Editing a minibinder against a thioredoxin domain

The target is a thioredoxin domain-containing protein from Candidatus Lokiarchaeota.

Target sequence: MVKEITEDELDEYIKTKKIVIADFSAVWCGPCKTLGKILEEKVVPKLENRDDIALVKIDIDKNRGIAEGLQIMSVPTMMFFYKGQRIVFQGENGQNEDRIVGFSPNIDQVIFSLIEQLEKTPEED

Starting binder, 67 residues: DKEFLEHFIIIVESYIDQKEYVKETGDKFWKEHAEQNFIENLRSLFRGYGLEEKFEEILKILLKLLN

Predicted starting complex, target first:
């Protein structure tokens, strides 16, 4: 279910989906494969009925331009977009973060917590 | 922890594979960033298991062994 897309397709998803979860990856990356298994087993099934949420993978060796533009210098790296805007969230030490760097064994819990937070805070509009 | 060790091994093997990728392709981006990529993945693992305070010591050992 996690579709590999290009940087141009990512721009389109960001414009058209309420929530975009972007997994930046590379084919040689062992932790990326482990993350992918968790996404397929624990995340994708719970999002099957959410046409407003996209979970996508971008190969940064094939899409170097967006990797440079977003300063993706490590894989896996996960970024979140809500209604066309890059999401900034508070990390474990209270610092603002716009991405999750590296493999985390509880990434599914983090993803669903962020989704829940985004849907609870309709501050704008 | 069996799960911690499994992920630790995956990260180490991935760094070795990444260095082979750089050697085979001449990729300048990863030549510059490969070590930092390894450091960040290892840091994330140690942080995720509550072991961040031990991270710097273990990292020094691994860099000597792998480089």
């Amino acid at each position: 279910m996690v579709k590999e897309i290009t940087e141009d397709e990512l721009d389109e998803y960001i414009k058209t989906k309420k929530i975009v979860i972007a997994d930046f990856s590379a084919v040689w990356c062992g932790p990326c494969k482990t993350l992918g298994k968790i996404l397929e087993e624990k995340v994708v099934p719970k999002l099957e009925n959410r046409d407003d949420i996209a979970l996508v993978k971008i190969d940064i060796d094939k899409n170097r331009g967006i990797a440079e533009g977003l300063q993706i210098m490590s894989v896996p790296t996960m970024m979140f977009f809500y209604k066309g805007q890059r999401i900034v969230f508070q990390g474990e030490n209270g610092q603002n973060e716009d991405r999750i760097v590296g493999f985390s064994p509880n990434i599914d819990q983090v993803i669903f917590s962020l989704i829940e937070q985004l849907e609870k805070t309709p501050e704008e509009d | 922890d069996k799960e911690f060790l499994e992920h630790f091994i995956i990260i180490v093997e991935s760094y070795i594979d990444q260095k082979e990728y750089v050697k085979e392709t001449g990729d300048k981006f990863w030549k510059e960033h490969a070590e930092q990529n390894f450091i960040e993945n290892l840091r994330s693992l140690f942080r995720g298991y509550g072991l961040e305070e031990k991270f710097e010591e273990i990292l020094k050992i691994l860099l000597k062994l792998l480089n």

Every structure and outcome here is a computed prediction, not a measurement.

True or false: Asn41Ser is predicted to favor binding relative to the incumbent, the best design so far? In the binder's second helix, Asn41 rests against the target's Pro31 and hydrogen bonds to its Val75 backbone. False; the mutant is predicted to disfavor binding and is dropped. Ser41 only grazes Val75, and the binder's Asn37 loses a hydrogen bond to the target's Ser74. Serine is probably too short to reach the backbone as asparagine does.

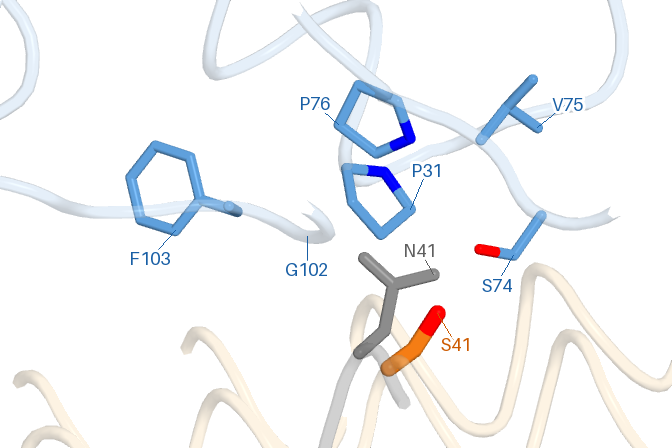
Asn41Ser near target Pro31, Ser74, Val75 and Phe103, with the old side chain in gray, the new one in orange and target residues in blue. Here and below, any dashes link polar atoms that lie close in one sampled model; the text counts only contacts that most of the models share.

Is Ile11Val deleterious to binding? Ile11, in the first helix, makes only glancing contact with the target's Pro31. No; it is predicted to be advantageous, and this mutant becomes the incumbent. Val11, one carbon smaller, brushes Pro31 just as lightly, so the contacts don't explain the gain.

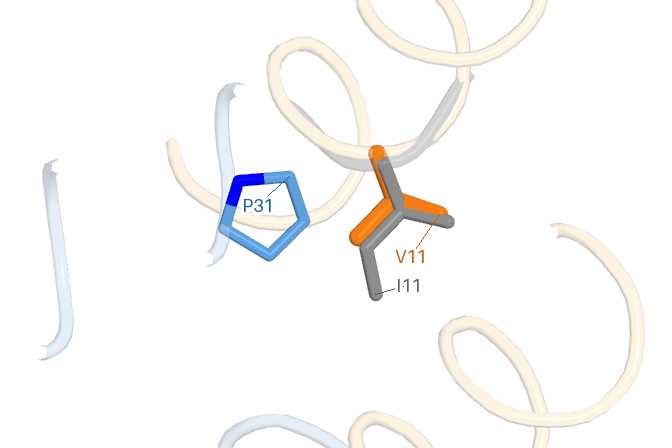
Ile11Val beside target Pro31.

Do Asp17Asn and Asp27Tyr together hurt binding? Asp17, in the first helix, skims the target's Trp28. Asp27, in the following loop, forms a salt bridge with the target's Arg64 but also lies near its negatively charged Asp61. Yes, they hurt predicted binding badly, and neither is kept. Asn17 still skims Trp28, while Tyr27 leans on Arg64 and hydrogen bonds to it. The binder's Phe29 loses Arg64, and its Asn37 loses the bond to Ser74. Giving up the salt bridge may cost more than relieving the repulsion saves, though either edit could be responsible.

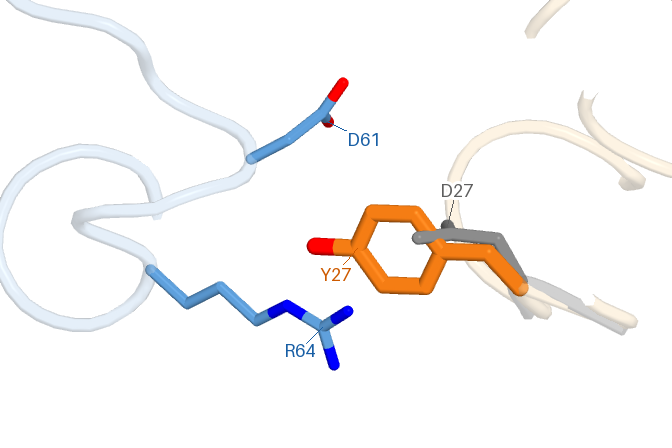
Asp27Tyr with target Asp61 and Arg64.

Does Gln18Val leave binding intact? Gln18, in the first helix, lies against the target's Trp28. Yes, and it improves predicted binding, so Val18 joins Val11 in the incumbent. Valine keeps the Trp28 contact, and the gain comes despite the binder's Asn37 losing its hydrogen bond to Ser74. A compact, nonpolar side chain plausibly suits the indole ring better than a long, flexible one.

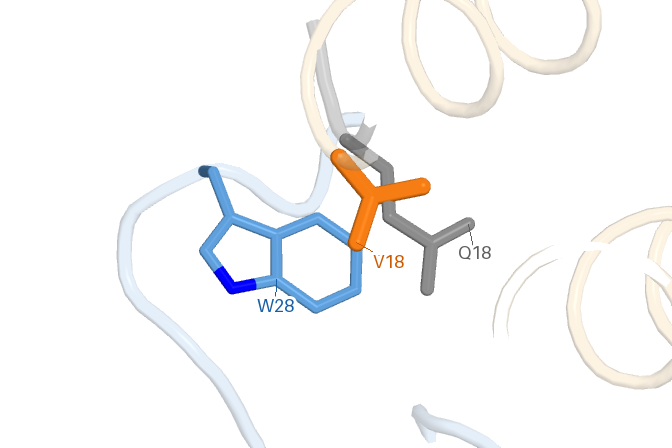
Gln18Val against target Trp28.

What would you expect from Tyr21Lys combined with Glu40Leu? Tyr21, in the first helix, contacts the target's Trp28 and Asp61, and Glu40, in the second, contacts its Val101. Expect weaker binding, going by the prediction; the incumbent stays. Lys21 keeps Trp28 and forms a salt bridge with Asp61, and Leu40 still meets Val101. Elsewhere, the binder's Ser14 slips off Pro31 and its Trp30 off Met73 and Ser74. The new charge pair apparently cannot offset what the mutant gives up, but the blame can't be assigned to one edit.

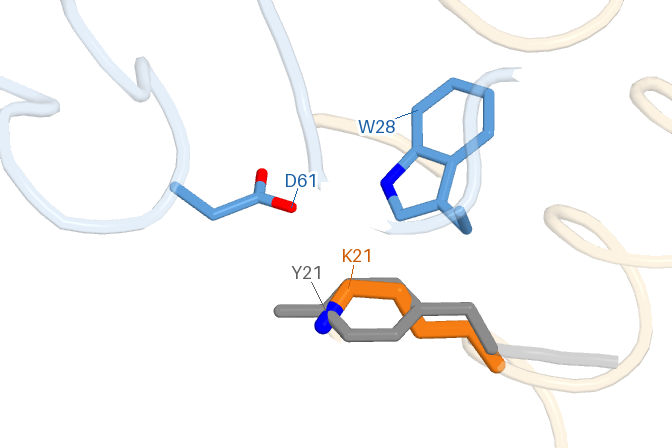
Tyr21Lys with target Trp28 and Asp61.

Would Arg47Lys tighten or loosen the grip on the target? Arg47, late in the second helix, has only a faint contact with the target's Glu92 in the incumbent. Neither, the prediction suggests, and arginine stays. Lys47 settles against Glu92 and makes a salt bridge. Such a pair may be worth little if water and salt compete for both charges.

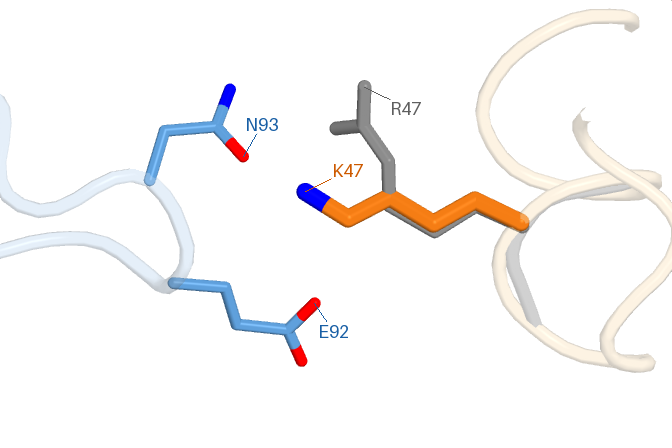
Arg47Lys near target Glu92 and Asn93.

True or false: Tyr21Lys paired with Ser44Ala is predicted to favor binding? Tyr21 contacts the target's Trp28 and Asp61, while Ser44, in the second helix, sits against its Gly102 and hydrogen bonds to its Val101 backbone. False; predicted binding is about the same, and neither edit is kept. Lys21 touches Trp28, this time without a salt bridge, and Ala44 keeps Gly102 but loses the hydrogen bond. The binder's Ser14 and Trp30 shed the same contacts as in the earlier Lys21 mutant, while Asn37 regains its bond to Ser74. The serine hydroxyl looks dispensable, although the two edits could be offsetting each other.

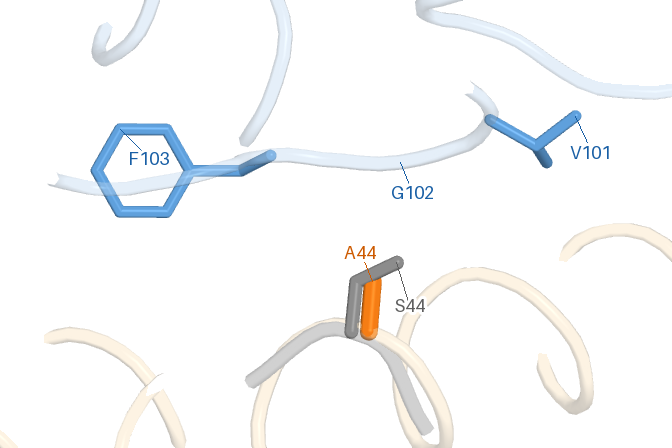
Ser44Ala beside target Val101, Gly102 and Phe103.

Is Arg47Tyr deleterious to binding? Here again the old arginine only just reaches the target's Glu92. No, it is predicted to be neutral, and the incumbent stands. Tyr47 finds no lasting partner, while the binder's Glu40 picks up a contact with the target's Ser74. With arginine, lysine and tyrosine all faring alike, position 47 seems to contribute little.

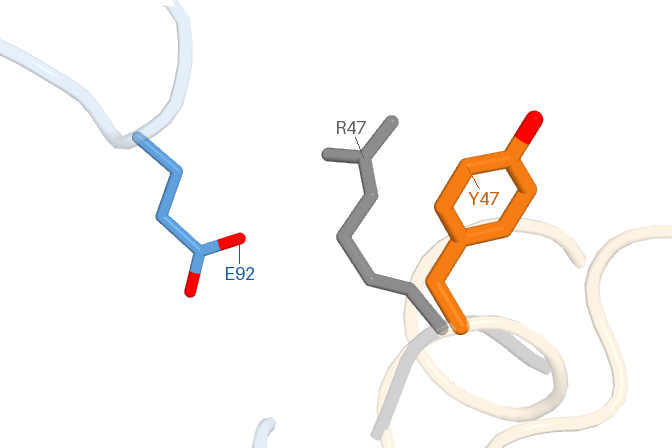
Arg47Tyr near target Glu92.

Does Trp30Asn hurt binding? Trp30, early in the binder's second helix, nestles among the target's Trp28, Ile60, Met73, Ser74 and Val75 and hydrogen bonds to its Asp61. Yes, it is predicted to hurt, so the tryptophan stays. Asn30 preserves the hydrogen bond and the Trp28 contact but loses the rest. The binder's Ser14 trades Pro31 for a bond to the Trp28 backbone, its Asn37 gains Trp28, and its Phe29 reaches the target's Glu68. These shifts presumably cannot replace a large ring covering a mostly hydrophobic patch.

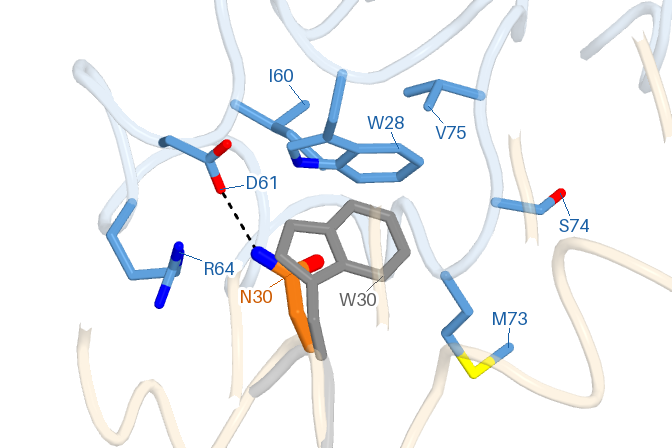
Trp30Asn among target Trp28, Ile60, Asp61, Arg64, Met73, Ser74 and Val75.

Does Val18Met leave binding intact? The incumbent's Val18 sits against the target's Trp28. No, it severely impairs predicted binding, and valine stays. Met18 also touches Trp28, but the binder's Ser14 loses Pro31, Tyr21 loses Asp61 and Trp30 loses Met73. A new contact from binder His7 to target Thr34 and a salt bridge from Arg47 to Glu92 don't rescue it. Being nonpolar is evidently not enough: valine outdoes both glutamine and methionine, which suggests that this spot prefers a short side chain.

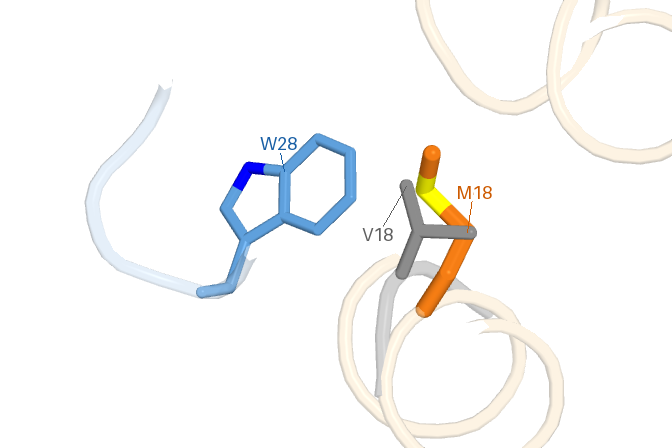
Val18Met against target Trp28.

What would you expect if the binder carried Tyr21His? The tyrosine spans the target's Trp28 and Asp61. Expect weaker binding, the model says, so the edit is dropped. His21 holds no steady contact with the target. The binder's Trp30 loses Met73 and Ser74, although Asn37 bonds to Ser74 and Arg47 moves against Glu92. The likely cost is that the smaller, more polar ring lets go of Trp28.

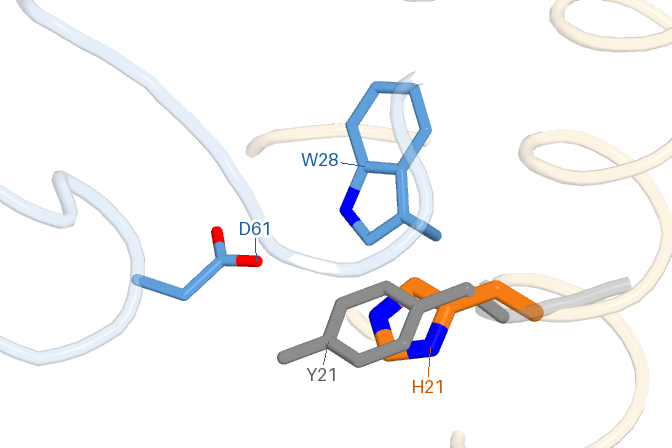
Tyr21His near target Trp28 and Asp61.

Would Tyr21Val tighten or loosen the grip? It replaces that same ring lying against the target's Trp28 and Asp61. Neither, likely: predicted binding hardly moves, and Tyr21 is retained. Val21 keeps Trp28 and gives up Asp61. As with histidine, the binder's Trp30 loses Met73 and Ser74 while Asn37 gains its bond to Ser74, so those shifts can't account for the different outcomes. Touching Trp28 appears to matter more here than being aromatic.

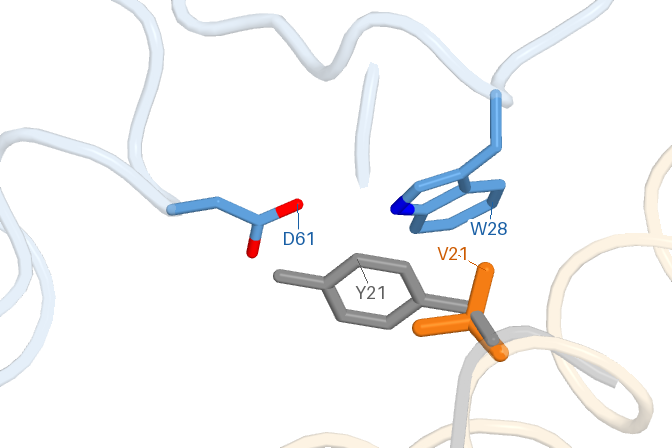
Tyr21Val with target Trp28 and Asp61.

True or false: Glu40Asp with Ser44Gly is predicted to favor binding? Glu40 rests on the target's Val101, and Ser44, one helical turn along, meets its Gly102 and bonds to the Val101 backbone. True, and both edits enter the incumbent. Asp40 keeps Val101 and now contacts and hydrogen bonds to the target's Ser74, while Gly44 lightly touches its Phe103 and Pro105. The binder's Asn41 gains Gly102 and a bond to the Phe103 backbone, and its Leu45 gains Phe103, though Ser14 loses a bond to the target's Gly30 backbone. Two smaller residues may let the helix settle closer to the target's loops, but their separate shares are unknown.

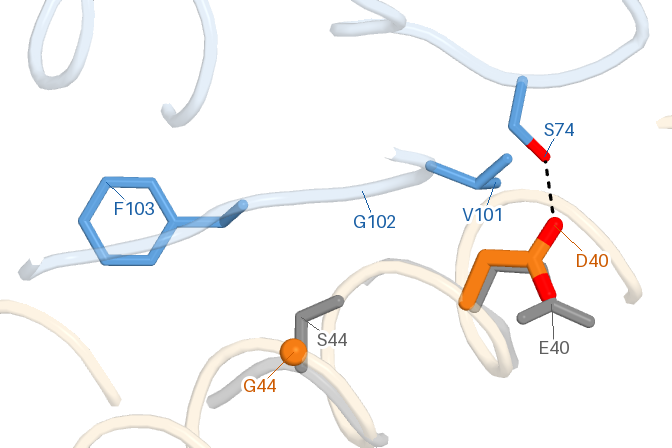
Glu40Asp and Ser44Gly with target Ser74, Val101, Gly102 and Phe103.

Is the combination of Asn37Asp and Gly44Leu deleterious? Asn37, midway along the second helix, lies against the target's Ser74 and bonds to its Val75 backbone, while Gly44 skirts Phe103 and Pro105. Yes, it is predicted to be strongly deleterious, and both edits are discarded. Asp37 keeps the asparagine's contacts, and Leu44 presses on Gly102 and Phe103. The binder's Ser14 recovers its bond to Gly30, but Phe29 loses Ile60, Trp30 loses Ser74 and Asn41 loses Gly102. Leucine may prop the helix away from the target, or the new charge at 37 may be costly to bury.

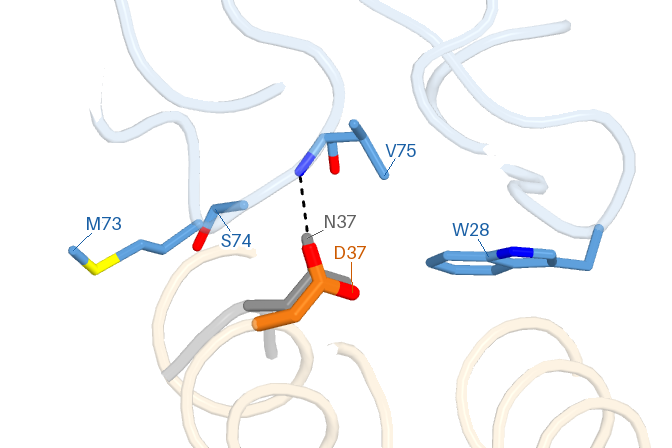
Asn37Asp near target Trp28, Met73, Ser74 and Val75.

Do Asp17Ser and Asn37Phe hurt binding? Asp17 brushes the target's Trp28, and Asn37 holds its Ser74 and the Val75 backbone. Yes, they are predicted to hurt a great deal, and the incumbent is unchanged. Ser17 remains marginal. Phe37 reaches the target's Trp28, Cys29, Pro31 and Val75 but cannot make the side-chain hydrogen bond. The binder's Ser14 again bonds to Gly30, while Trp30 loses Met73 and Gly48 loses a backbone hydrogen bond to the target's Asn106. A bulky ring may crowd the site and leave the Val75 backbone unpaired, though a role for Asp17Ser can't be excluded.

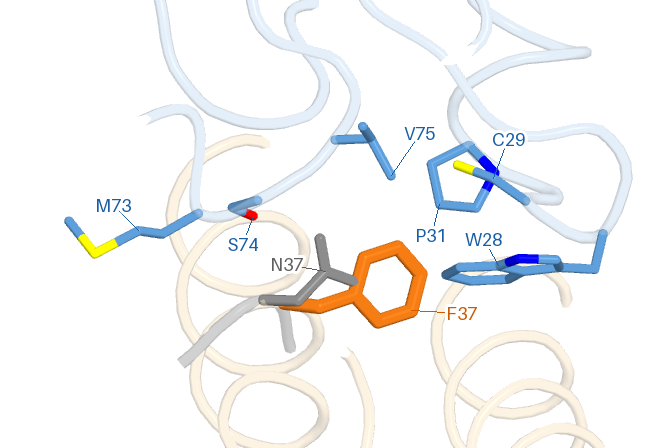
Asn37Phe among target Trp28, Cys29, Pro31, Met73, Ser74 and Val75.

Do Gln36Ser and Asp40Tyr leave binding intact? In the second helix, Gln36 grazes the target's Ser74, while Asp40 hydrogen bonds to that serine and also contacts Val101. No, they sharply impair predicted binding and are not kept. Ser36 has no stable contact and Tyr40 retains only Val101, even as the binder's Phe29 gains Met73 and Asn37 bonds to Ser74. Tyrosine may be too large for a spot that suits a short polar group, but the two edits are not tested apart.

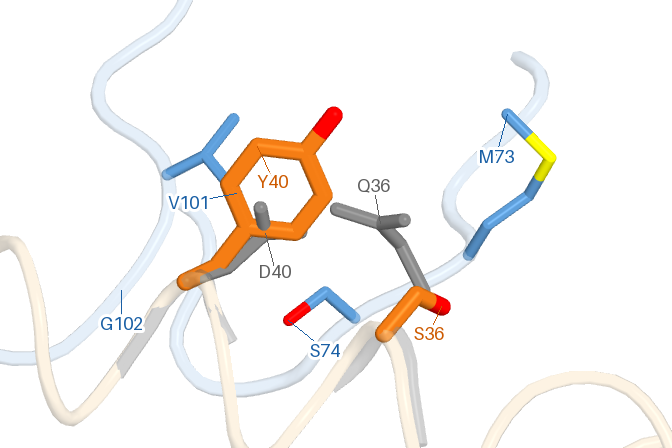
Asp40Tyr and Gln36Ser near target Met73, Ser74, Val101 and Gly102.

The best design overall carries Ile11Val, Gln18Val, Glu40Asp and Ser44Gly. It is predicted to bind far better than the starting binder, with a confidently modelled interface.

Final binder: DKEFLEHFIIVVESYIDVKEYVKETGDKFWKEHAEQNFIDNLRGLFRGYGLEEKFEEILKILLKLLN

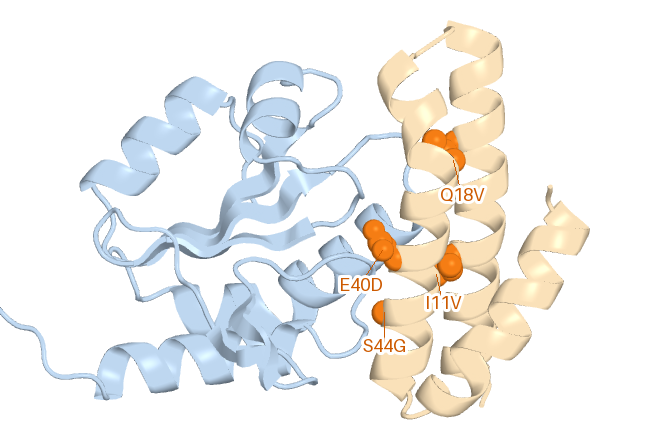
The whole final complex, with the target in pale blue, the binder in pale orange and the side chains that differ from the start as orange spheres.

So what does this target want from a binder? Around its Trp28, the predictions favor a large aromatic at binder position 30 that also covers Ile60 and Met73 through Val75, a compact valine at 18, and a residue at 21 that stays on the ring, such as tyrosine or valine. Valine is also preferred to isoleucine at 11, for reasons the contacts don't show.

Along the target's Ser74 to Val75 and Val101 to Phe103 loops, the predictions favor small residues and hydrogen bonds: binder Asn41 reaching the backbone and, on evidence from paired edits, Asn37, Asp40 and Gly44. Binder Asp27 opposite the target's Arg64 also looks worth keeping, while position 47 is tolerant and a salt bridge there brings no clear gain. The modelled results argue against shrinking Trp30 or Asn41, placing a long side chain at 18 or histidine at 21, and, less certainly, adding bulk at 37, 40 or 44.